The binder covers a mostly greasy surface on its target, a cytochrome P460 family protein from Myxococcota. An exposed loop offers an aromatic ring and its neighbors, and beside it a short helix adds a positive charge. Every structure here is computed, and every effect on binding is a structure prediction model's judgement of the interface, not a measurement.

Target sequence: MKRLHRRSFACAVALVVAAVSAGCRDNQDPQGADALWARVSQSGYRQWTRARAYPKREPSFTLHGGSVEIFLSPALAAARDGKAPLQQFPDGAMVVKEGYSGTSDDLAIVAVMEKRAGEWYFAEYSGDGEALFSGKPKICVDCHEARKNQSDWLFTVELPR

Starting minibinder, 63 residues: MSEEEEIEEFLEDVKEELDSSDLPEPMKEQIKNSVKNNIAKGLFDDFEDFKEKVRDFIEKIKR

Predicted starting complex, target first:
Amino acid sequence: MKRLHRRSFACAVALVVAAVSAGCRDNQDPQGADALWARVSQSGYRQWTRARAYPKREPSFTLHGGSVEIFLSPALAAARDGKAPLQQFPDGAMVVKEGYSGTSDDLAIVAVMEKRAGEWYFAEYSGDGEALFSGKPKICVDCHEARKNQSDWLFTVELPR
Amino acid sequence: MSEEEEIEEFLEDVKEELDSSDLPEPMKEQIKNSVKNNIAKGLFDDFEDFKEKVRDFIEKIKR
Repeated sequence: MKRLHRRSFACAVALVVAAVSAGCRDNQDPQGADALWARVSQSGYRQWTRARAYPKREPSFTLHGGSVEIFLSPALAAARDGKAPLQQFPDGAMVVKEGYSGTSDDLAIVAVMEKRAGEWYFAEYSGDGEALFSGKPKICVDCHEARKNQSDWLFTVELPR
Repeated sequence: MSEEEEIEEFLEDVKEELDSSDLPEPMKEQIKNSVKNNIAKGLFDDFEDFKEKVRDFIEKIKR
């Protein structure tokens, strides 16, 4: 019973996550992604400054969910709001995006970008914290690179001019 | 205007807005598909409000 219960629950959860992910997984750094999730989960990021265009949960029409909230780490928010022009955000800057299913309160996806040694580290988790993507996944890079020169790979956060 | 004609006009408006942007092509496809899916499934209470939300989203992401 307990053995079957654990296997049955794990299999059911894994199958549901895999089906929702539609076979798109690229978890290049499993241990690093898990460590990042632990930091993000304990950060209190929901109390962080929000992206200006996302003062609350807003509709979204991409793969990140039907509605999203976007949170900026203190270092990222301070850099965004600074007066001196920047070409990039500083190391340790972080963006957390929560994606929800439609208008529900069911957290479906948590996407994270963290600046590390001058480059962005990407991670995406299910609402339960299972890492689906980590490192520099092609699906993340191919879209975000379009903003490389304008806003340091970020779509909804501006660099100070 | 019929519902079908209004939907077709809106989808063309979305396409034109995206085509005039510098958004990456994979993202343009994601947005178009998401909008079509929301319409097909009736995932809104008010079509005029839905259209406004889509336009607002595109304007935000273009920045």

On the target, the main loop runs from A53 to L63, with F61 prominent. The helix contributes C143, A146 and R147, and F155 lies on another loop. The binder answers with three segments. Its loop residues D22, L23 and P24 face R147, F155 and the helix. Helix 2 brings M27, Q30, I31 and S34, and helix 3 brings F50, K53, V54, F57, K60, I61 and K62. Each candidate below mutates the current parent, and replaces it only if predicted binding improves.

### Candidate 1: I31V + N38G

Q: Binder I31, on helix 2, packs against target F61, while N38, further along the helix, only grazes it. What do I31V + N38G do?

A: They bring a large predicted loss. V31 still packs on F61, but G38 has no lasting contact, and D22's salt bridge with R147 and I61's packing on F155 both disappear. Valine's smaller side chain may fill the space less well, though the pair can't be separated.

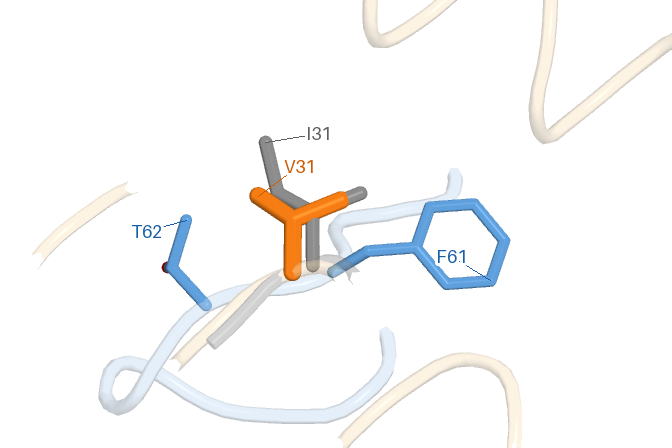
Close-up of I31V near target F61 and T62, with the old side chain in gray, the new one in orange and the target in blue. Only one of the repeated predictions is pictured each time, with dashes for its possible hydrogen bonds; only those that persist from model to model count as bonds in the text.

### Candidate 2: V54N + F57I

Q: Two helix 3 residues change together. V54 packs on F61, and F57 packs on S60, F61 and T62. How does the complex respond to V54N + F57I?

A: It is predicted to be strongly destabilized, and the model no longer settles on a trustworthy pose, so there are no new contacts to read. Swapping a nonpolar side chain for a polar one and removing an aromatic ring could both weaken a greasy contact with F61.

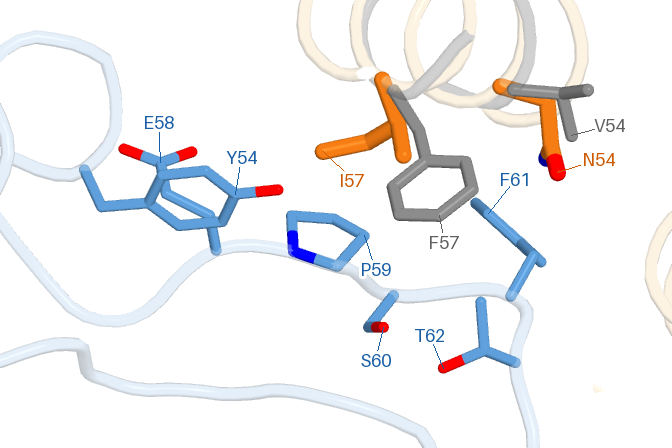
Close-up of F57I and V54N laid onto the parent's pose, near target Y54, P59, S60, F61 and T62.

### Candidate 3: P24Y + F57M

Q: P24, in the binder's loop, packs on C143, A146 and F155, and F57 sits against S60, F61 and T62. What follows from P24Y + F57M?

A: Predicted binding is reduced by a wide margin, again without a dependable pose. Methionine is nonpolar but lacks phenylalanine's ring, and tyrosine is much bulkier than proline. Either change could matter.

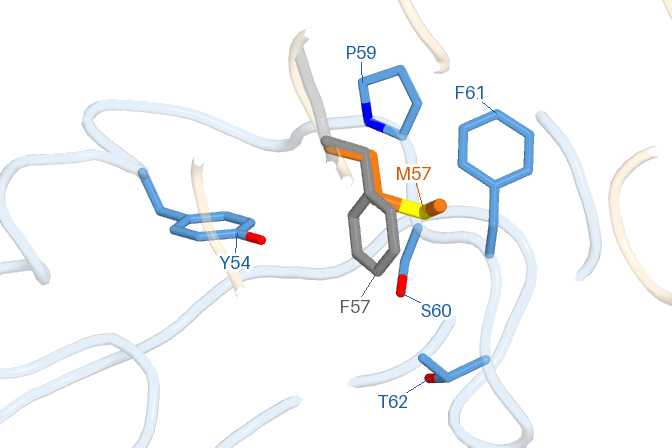
Close-up of F57M laid onto the parent's pose, near target Y54, P59, S60, F61 and T62.

### Candidate 4: L23D

Q: L23, next to P24 in the loop, packs on F155. This mutation comes alone, so its effect can be read directly. What does L23D do?

A: The predicted loss is large, and the binder's placement becomes uncertain. A likely reason is that a charged aspartate is a poor partner for the nonpolar ring of F155.

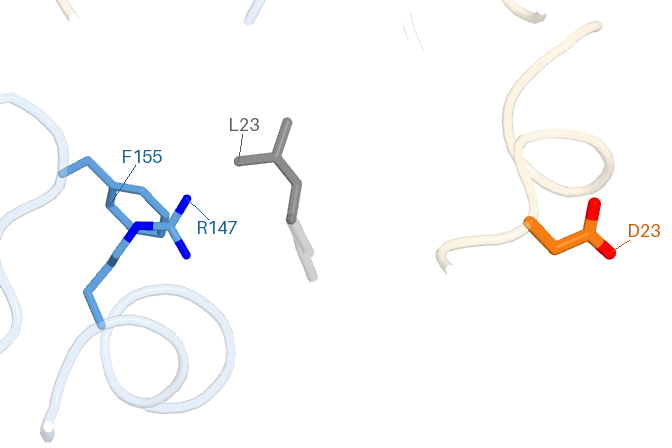
Close-up of L23D laid onto the parent's pose, near target R147 and F155.

### Candidate 5: D22G + I31L

Q: D22 forms a salt bridge with target R147, and I31 packs on F61. Does the parent tolerate D22G + I31L?

A: No, the pair is predicted to destabilize the complex severely, leaving no pose firm enough to interpret. Glycine has no charge to offer R147. Leucine is as greasy as isoleucine but shaped differently, so its share of the loss is unclear.

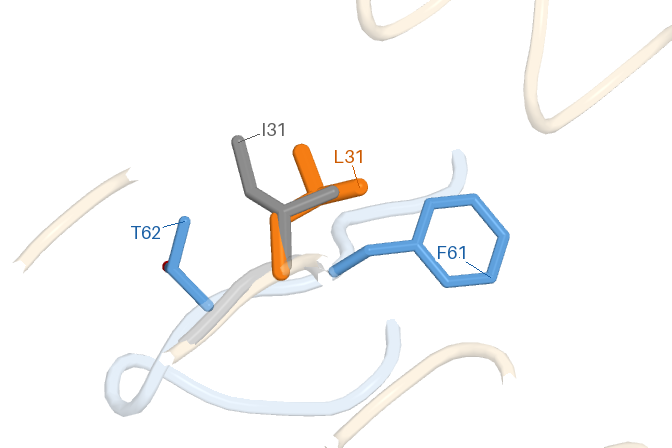
Close-up of I31L laid onto the parent's pose, near target F61 and T62.

### Candidate 6: D22E + Q30M

Q: Here D22 keeps its charge but gains length, and Q30, which packs on L63 from helix 2, becomes nonpolar. Where do D22E + Q30M lead?

A: To reduced predicted binding, though the pose remains readable. E22 only brushes Q150, and the salt bridge with R147 is gone. M30 packs on both T62 and L63, and V35 picks up F61. The added greasy contact doesn't offset the loss, perhaps because the longer acid places its charge less well.

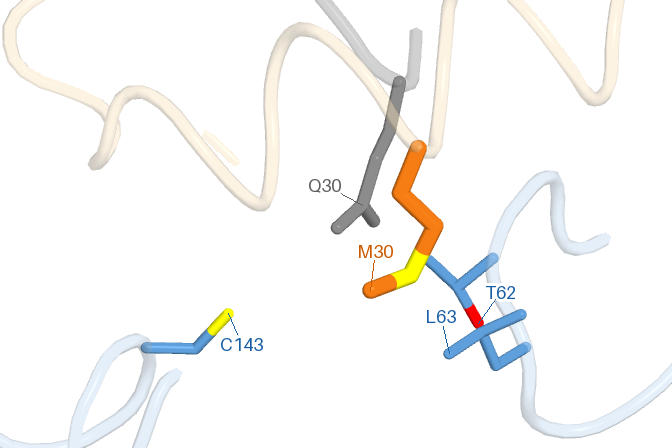
Close-up of Q30M near target T62, L63 and C143.

### Candidate 7: F44Y + K53A

Q: F44 lies in a binder loop without lasting target contact, while K53 on helix 3 packs on P59. What is the effect of F44Y + K53A?

A: Predicted binding is improved, and this candidate becomes the parent. Y44 still has no lasting contact, whereas A53 packs on both P59 and F61. A compact side chain may suit this spot better than a long, charged one, but the gain belongs to the pair.

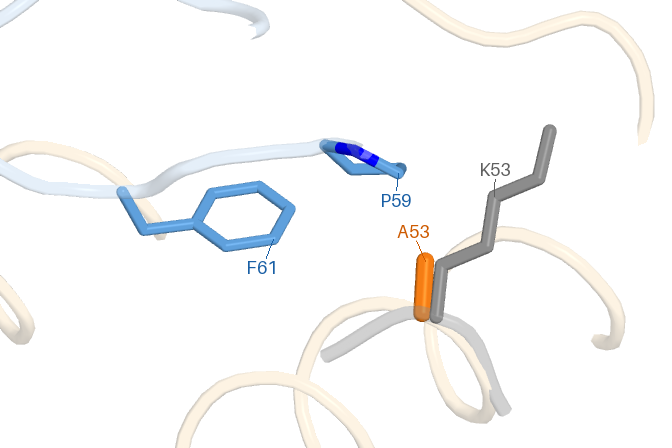
Close-up of K53A near target P59 and F61.

### Candidate 8: S34A + F57L

Q: S34 on helix 2 packs on F61, and F57 still covers S60, F61 and T62. Can the new parent accept S34A + F57L?

A: The model predicts a large loss and gives no reliable pose. Leucine stays nonpolar but has no aromatic ring, which may be what the F61 region misses. S34A can't be judged separately.

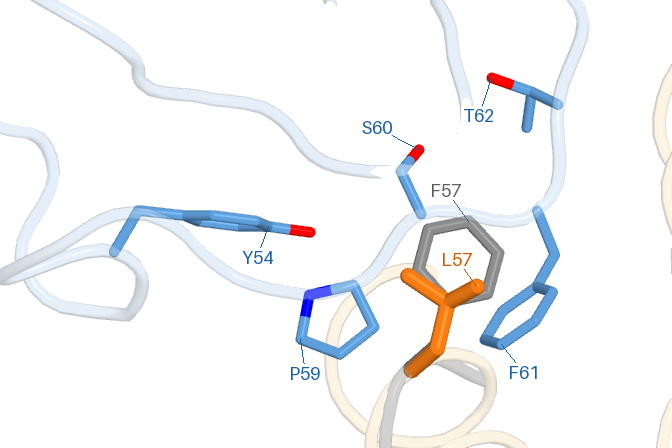
Close-up of F57L laid onto the parent's pose, near target Y54, P59, S60, F61 and T62.

### Candidate 9: F50L + R63Q

Q: F50 on helix 3 packs on F61, and R63, at the binder's end, lightly touches A53 and R147. What changes with F50L + R63Q?

A: There is a predicted gain, and the pair is carried forward. L50 keeps its packing on F61, and Q63 just skims R147. Losing a positive charge near R147 might help, but the contacts barely change and don't settle the cause.

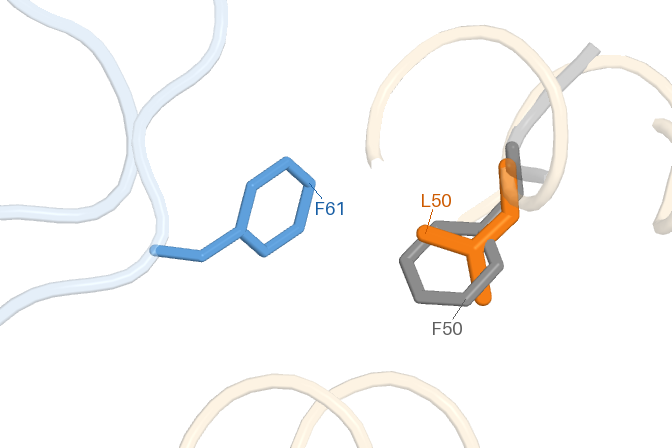
Close-up of F50L near target F61, with the old binder laid onto the new pose.

### Candidate 10: K62S

Q: The backbone of K62, near the end of helix 3, hydrogen-bonds to R147. What happens when K62S is made alone?

A: Predicted binding is essentially unchanged, so the parent stays. S62 only grazes R147 and the hydrogen bond is no longer seen. The lysine side chain seems to contribute little here.

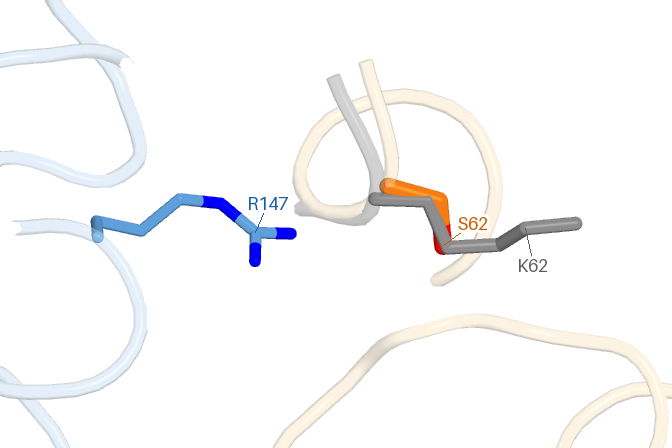
Close-up of K62S near target R147.

### Candidate 11: I61E

Q: I61 packs on F155, and its backbone hydrogen-bonds to R147. What does the single mutation I61E bring?

A: It is predicted to stabilize the complex, and it defines a new parent. E61 hydrogen-bonds to Y54 and keeps the backbone bond to R147, while M27 and Q30 now also pack on T62. The polar partnership with Y54 probably makes up for the lost packing on F155.

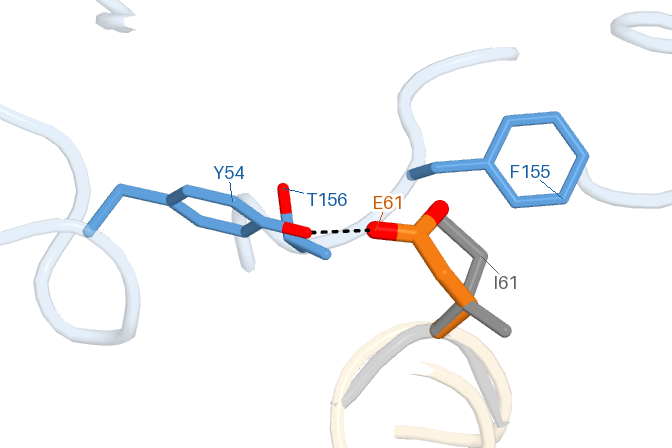
Close-up of I61E near target Y54, F155 and T156.

### Candidate 12: E17T + A53D

Q: E17, on helix 1, has no lasting target contact, and A53 packs on P59 and F61. How do E17T + A53D fare?

A: Predicted binding holds level, and the parent is kept. T17 remains uninvolved, and D53 still packs on P59 and F61. Aspartate is small too, which may be why it is tolerated.

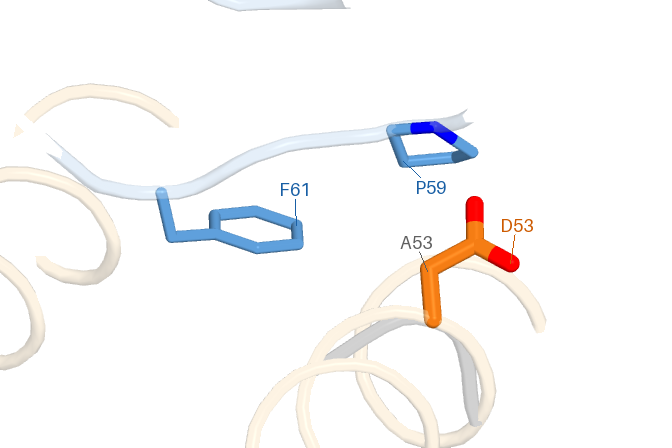
Close-up of A53D near target P59 and F61, with the old binder laid onto the new pose.

### Candidate 13: A53L + F57H

Q: A53 packs on P59 and F61, one helical turn from F57 and its contacts with S60, F61 and T62. What is the result of A53L + F57H?

A: A large predicted loss. L53 keeps both contacts. H57 gains hydrogen bonds to S60 and to the backbone of F61 but gives up T62, which M27 and Q30 also leave. Histidine's more polar ring may be a weaker greasy partner, even with the new bonds.

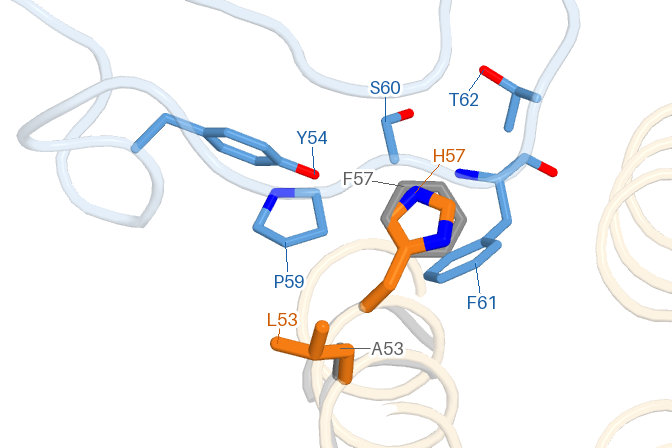
Close-up of F57H and A53L near target Y54, P59, S60, F61 and T62.

### Candidate 14: Q30W + N38Y

Q: Q30 packs on T62 and L63, and its side chain hydrogen-bonds to the backbone of L63. N38 just grazes F61. What do two large aromatics, Q30W + N38Y, do?

A: Predicted binding is reduced. W30 keeps the packing but loses the hydrogen bond, while Y38 packs on F61 and bonds to the backbone of G66. The lost polar contact at position 30 may outweigh what Y38 adds.

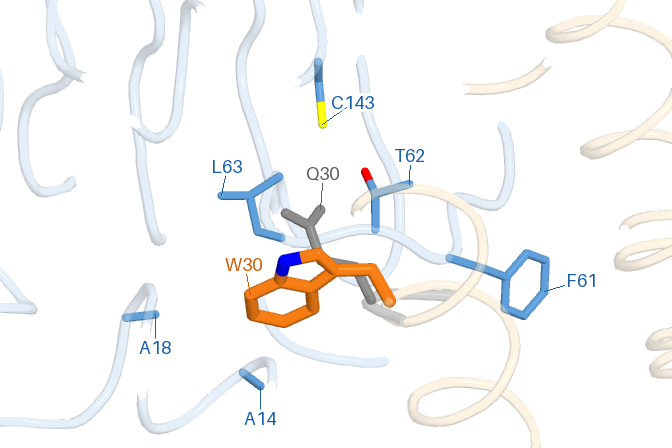
Close-up of Q30W near target F61, T62, L63 and C143.

### Candidate 15: F57A + K60R

Q: F57 packs on S60, F61 and T62. K60 packs on A53 and Y54, with a side-chain hydrogen bond to A53's backbone. What follows from F57A + K60R?

A: The complex is predicted to be far less stable. R60 gains a salt bridge with E58 and a bond to P59's backbone, but A57 loses T62, Q30 loses its bond to L63, and E61 loses its backbone bond to R147. Alanine is probably too small to replace the phenylalanine.

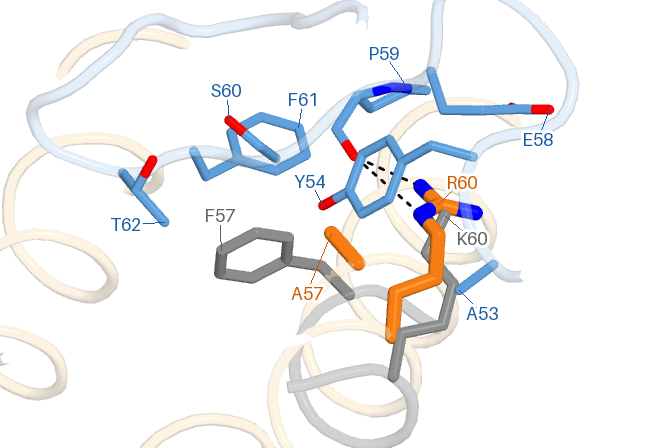
Close-up of K60R and F57A near target A53, Y54, E58, P59, S60, F61 and T62.

### Candidate 16: S34K + A53N

Q: S34 packs on F61, and A53 on P59 and F61. Does S34K + A53N shift the balance?

A: Hardly: predicted binding is about the same, and the parent stands. K34 reaches T62 as well as F61, and N53 keeps both of its contacts. Both sites seem to accept polar side chains that preserve the packing.

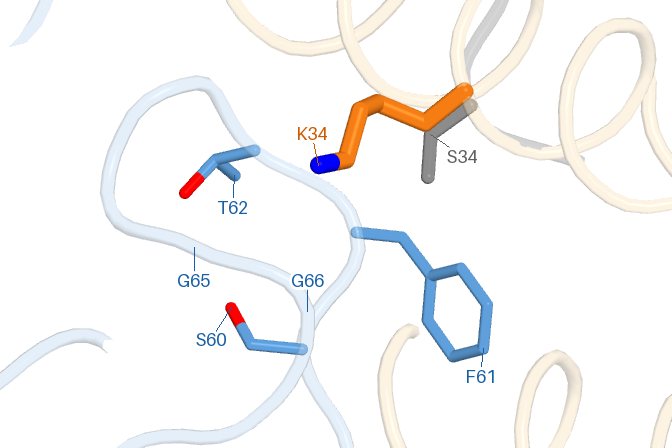
Close-up of S34K near target S60, F61, T62, G65 and G66.

### Candidate 17: P24I + N38V

Q: P24 packs on C143, A146 and F155, while N38 skims F61. What do P24I + N38V do to the complex?

A: They cause a large predicted loss. I24 holds only A146, and V38 still merely skims F61. V35 gains F61, but I31 loses it, M27 loses T62, and D22's salt bridge with R147 breaks. Isoleucine is greasy but lacks proline's rigidity, which may help the loop hold its shape.

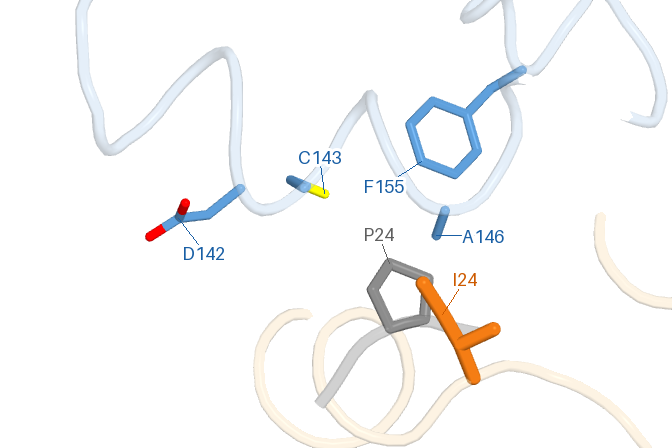
Close-up of P24I near target D142, C143, A146 and F155.

### Candidate 18: I31M + K62R

Q: I31 packs on F61 and shares a backbone-to-backbone hydrogen bond with it, while K62 lightly touches R147. What is the effect of I31M + K62R?

A: Predicted binding is reduced. M31 makes only slight contact with F61 and T62, the backbone bond is gone, and Q30 leaves T62. R62 touches R147 as lightly as before. Methionine's more flexible side chain may pack less firmly.

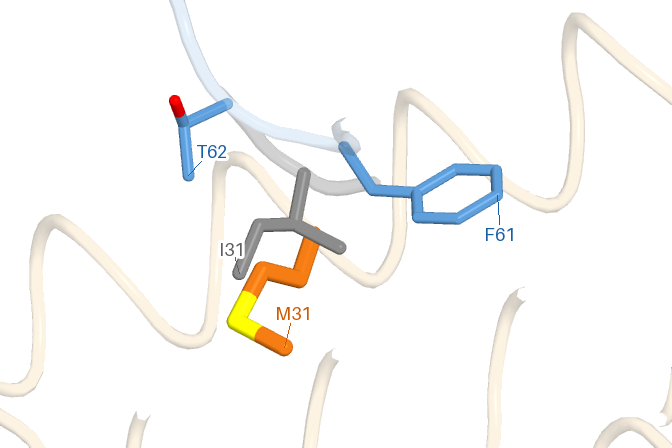
Close-up of I31M near target F61 and T62.

### What this target wants

The best design is the parent that emerged from candidate 11, carrying F44Y + K53A + F50L + R63Q + I61E. Its predicted binding is far better than the starting design's.

Final design: MSEEEEIEEFLEDVKEELDSSDLPEPMKEQIKNSVKNNIAKGLYDDFEDLKEAVRDFIEKEKQ

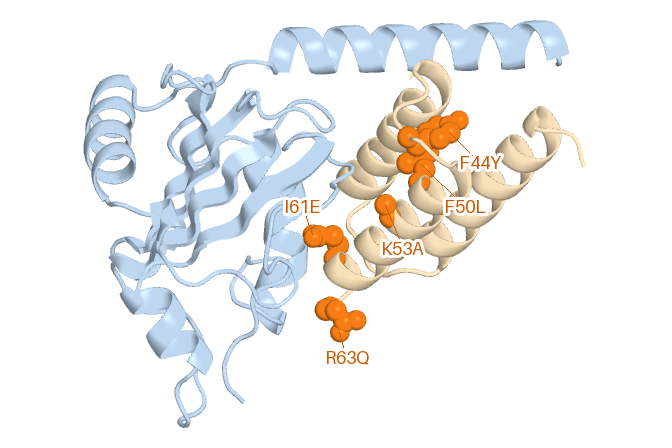
The whole final complex, with the target in pale blue, the binder in pale orange and the side chains that differ from the start as orange spheres.

The predictions favor a greasy, well-fitted cover over F61. Position 57 looks best as phenylalanine: isoleucine, methionine, leucine, histidine and alanine all came with large predicted losses, though always beside a second mutation. Isoleucine at 31 also looks hard to replace, with the same caveat. Leucine serves at 50, and valine at 54 is best left nonpolar, although its one test was paired.

Around that core, small residues suit position 53, where alanine, aspartate and asparagine all keep the packing on P59 and F61. Position 34 appears to tolerate lysine as well as serine. Glutamine at 30 offers both packing and a hydrogen bond to L63's backbone.

At the edges, the predictions favor aspartate at 22 to pair with R147, proline at 24 against the helix and F155, and lysine at 60 beside A53 and Y54. The clearest lessons come from single mutations: glutamate at 61 helps, position 62 matters little, and a charge at 23, facing F155, should be avoided. It also seems wise not to trade the fit around F61 for extra polar contacts, since candidates that gained such bonds while losing F57 still fell well short.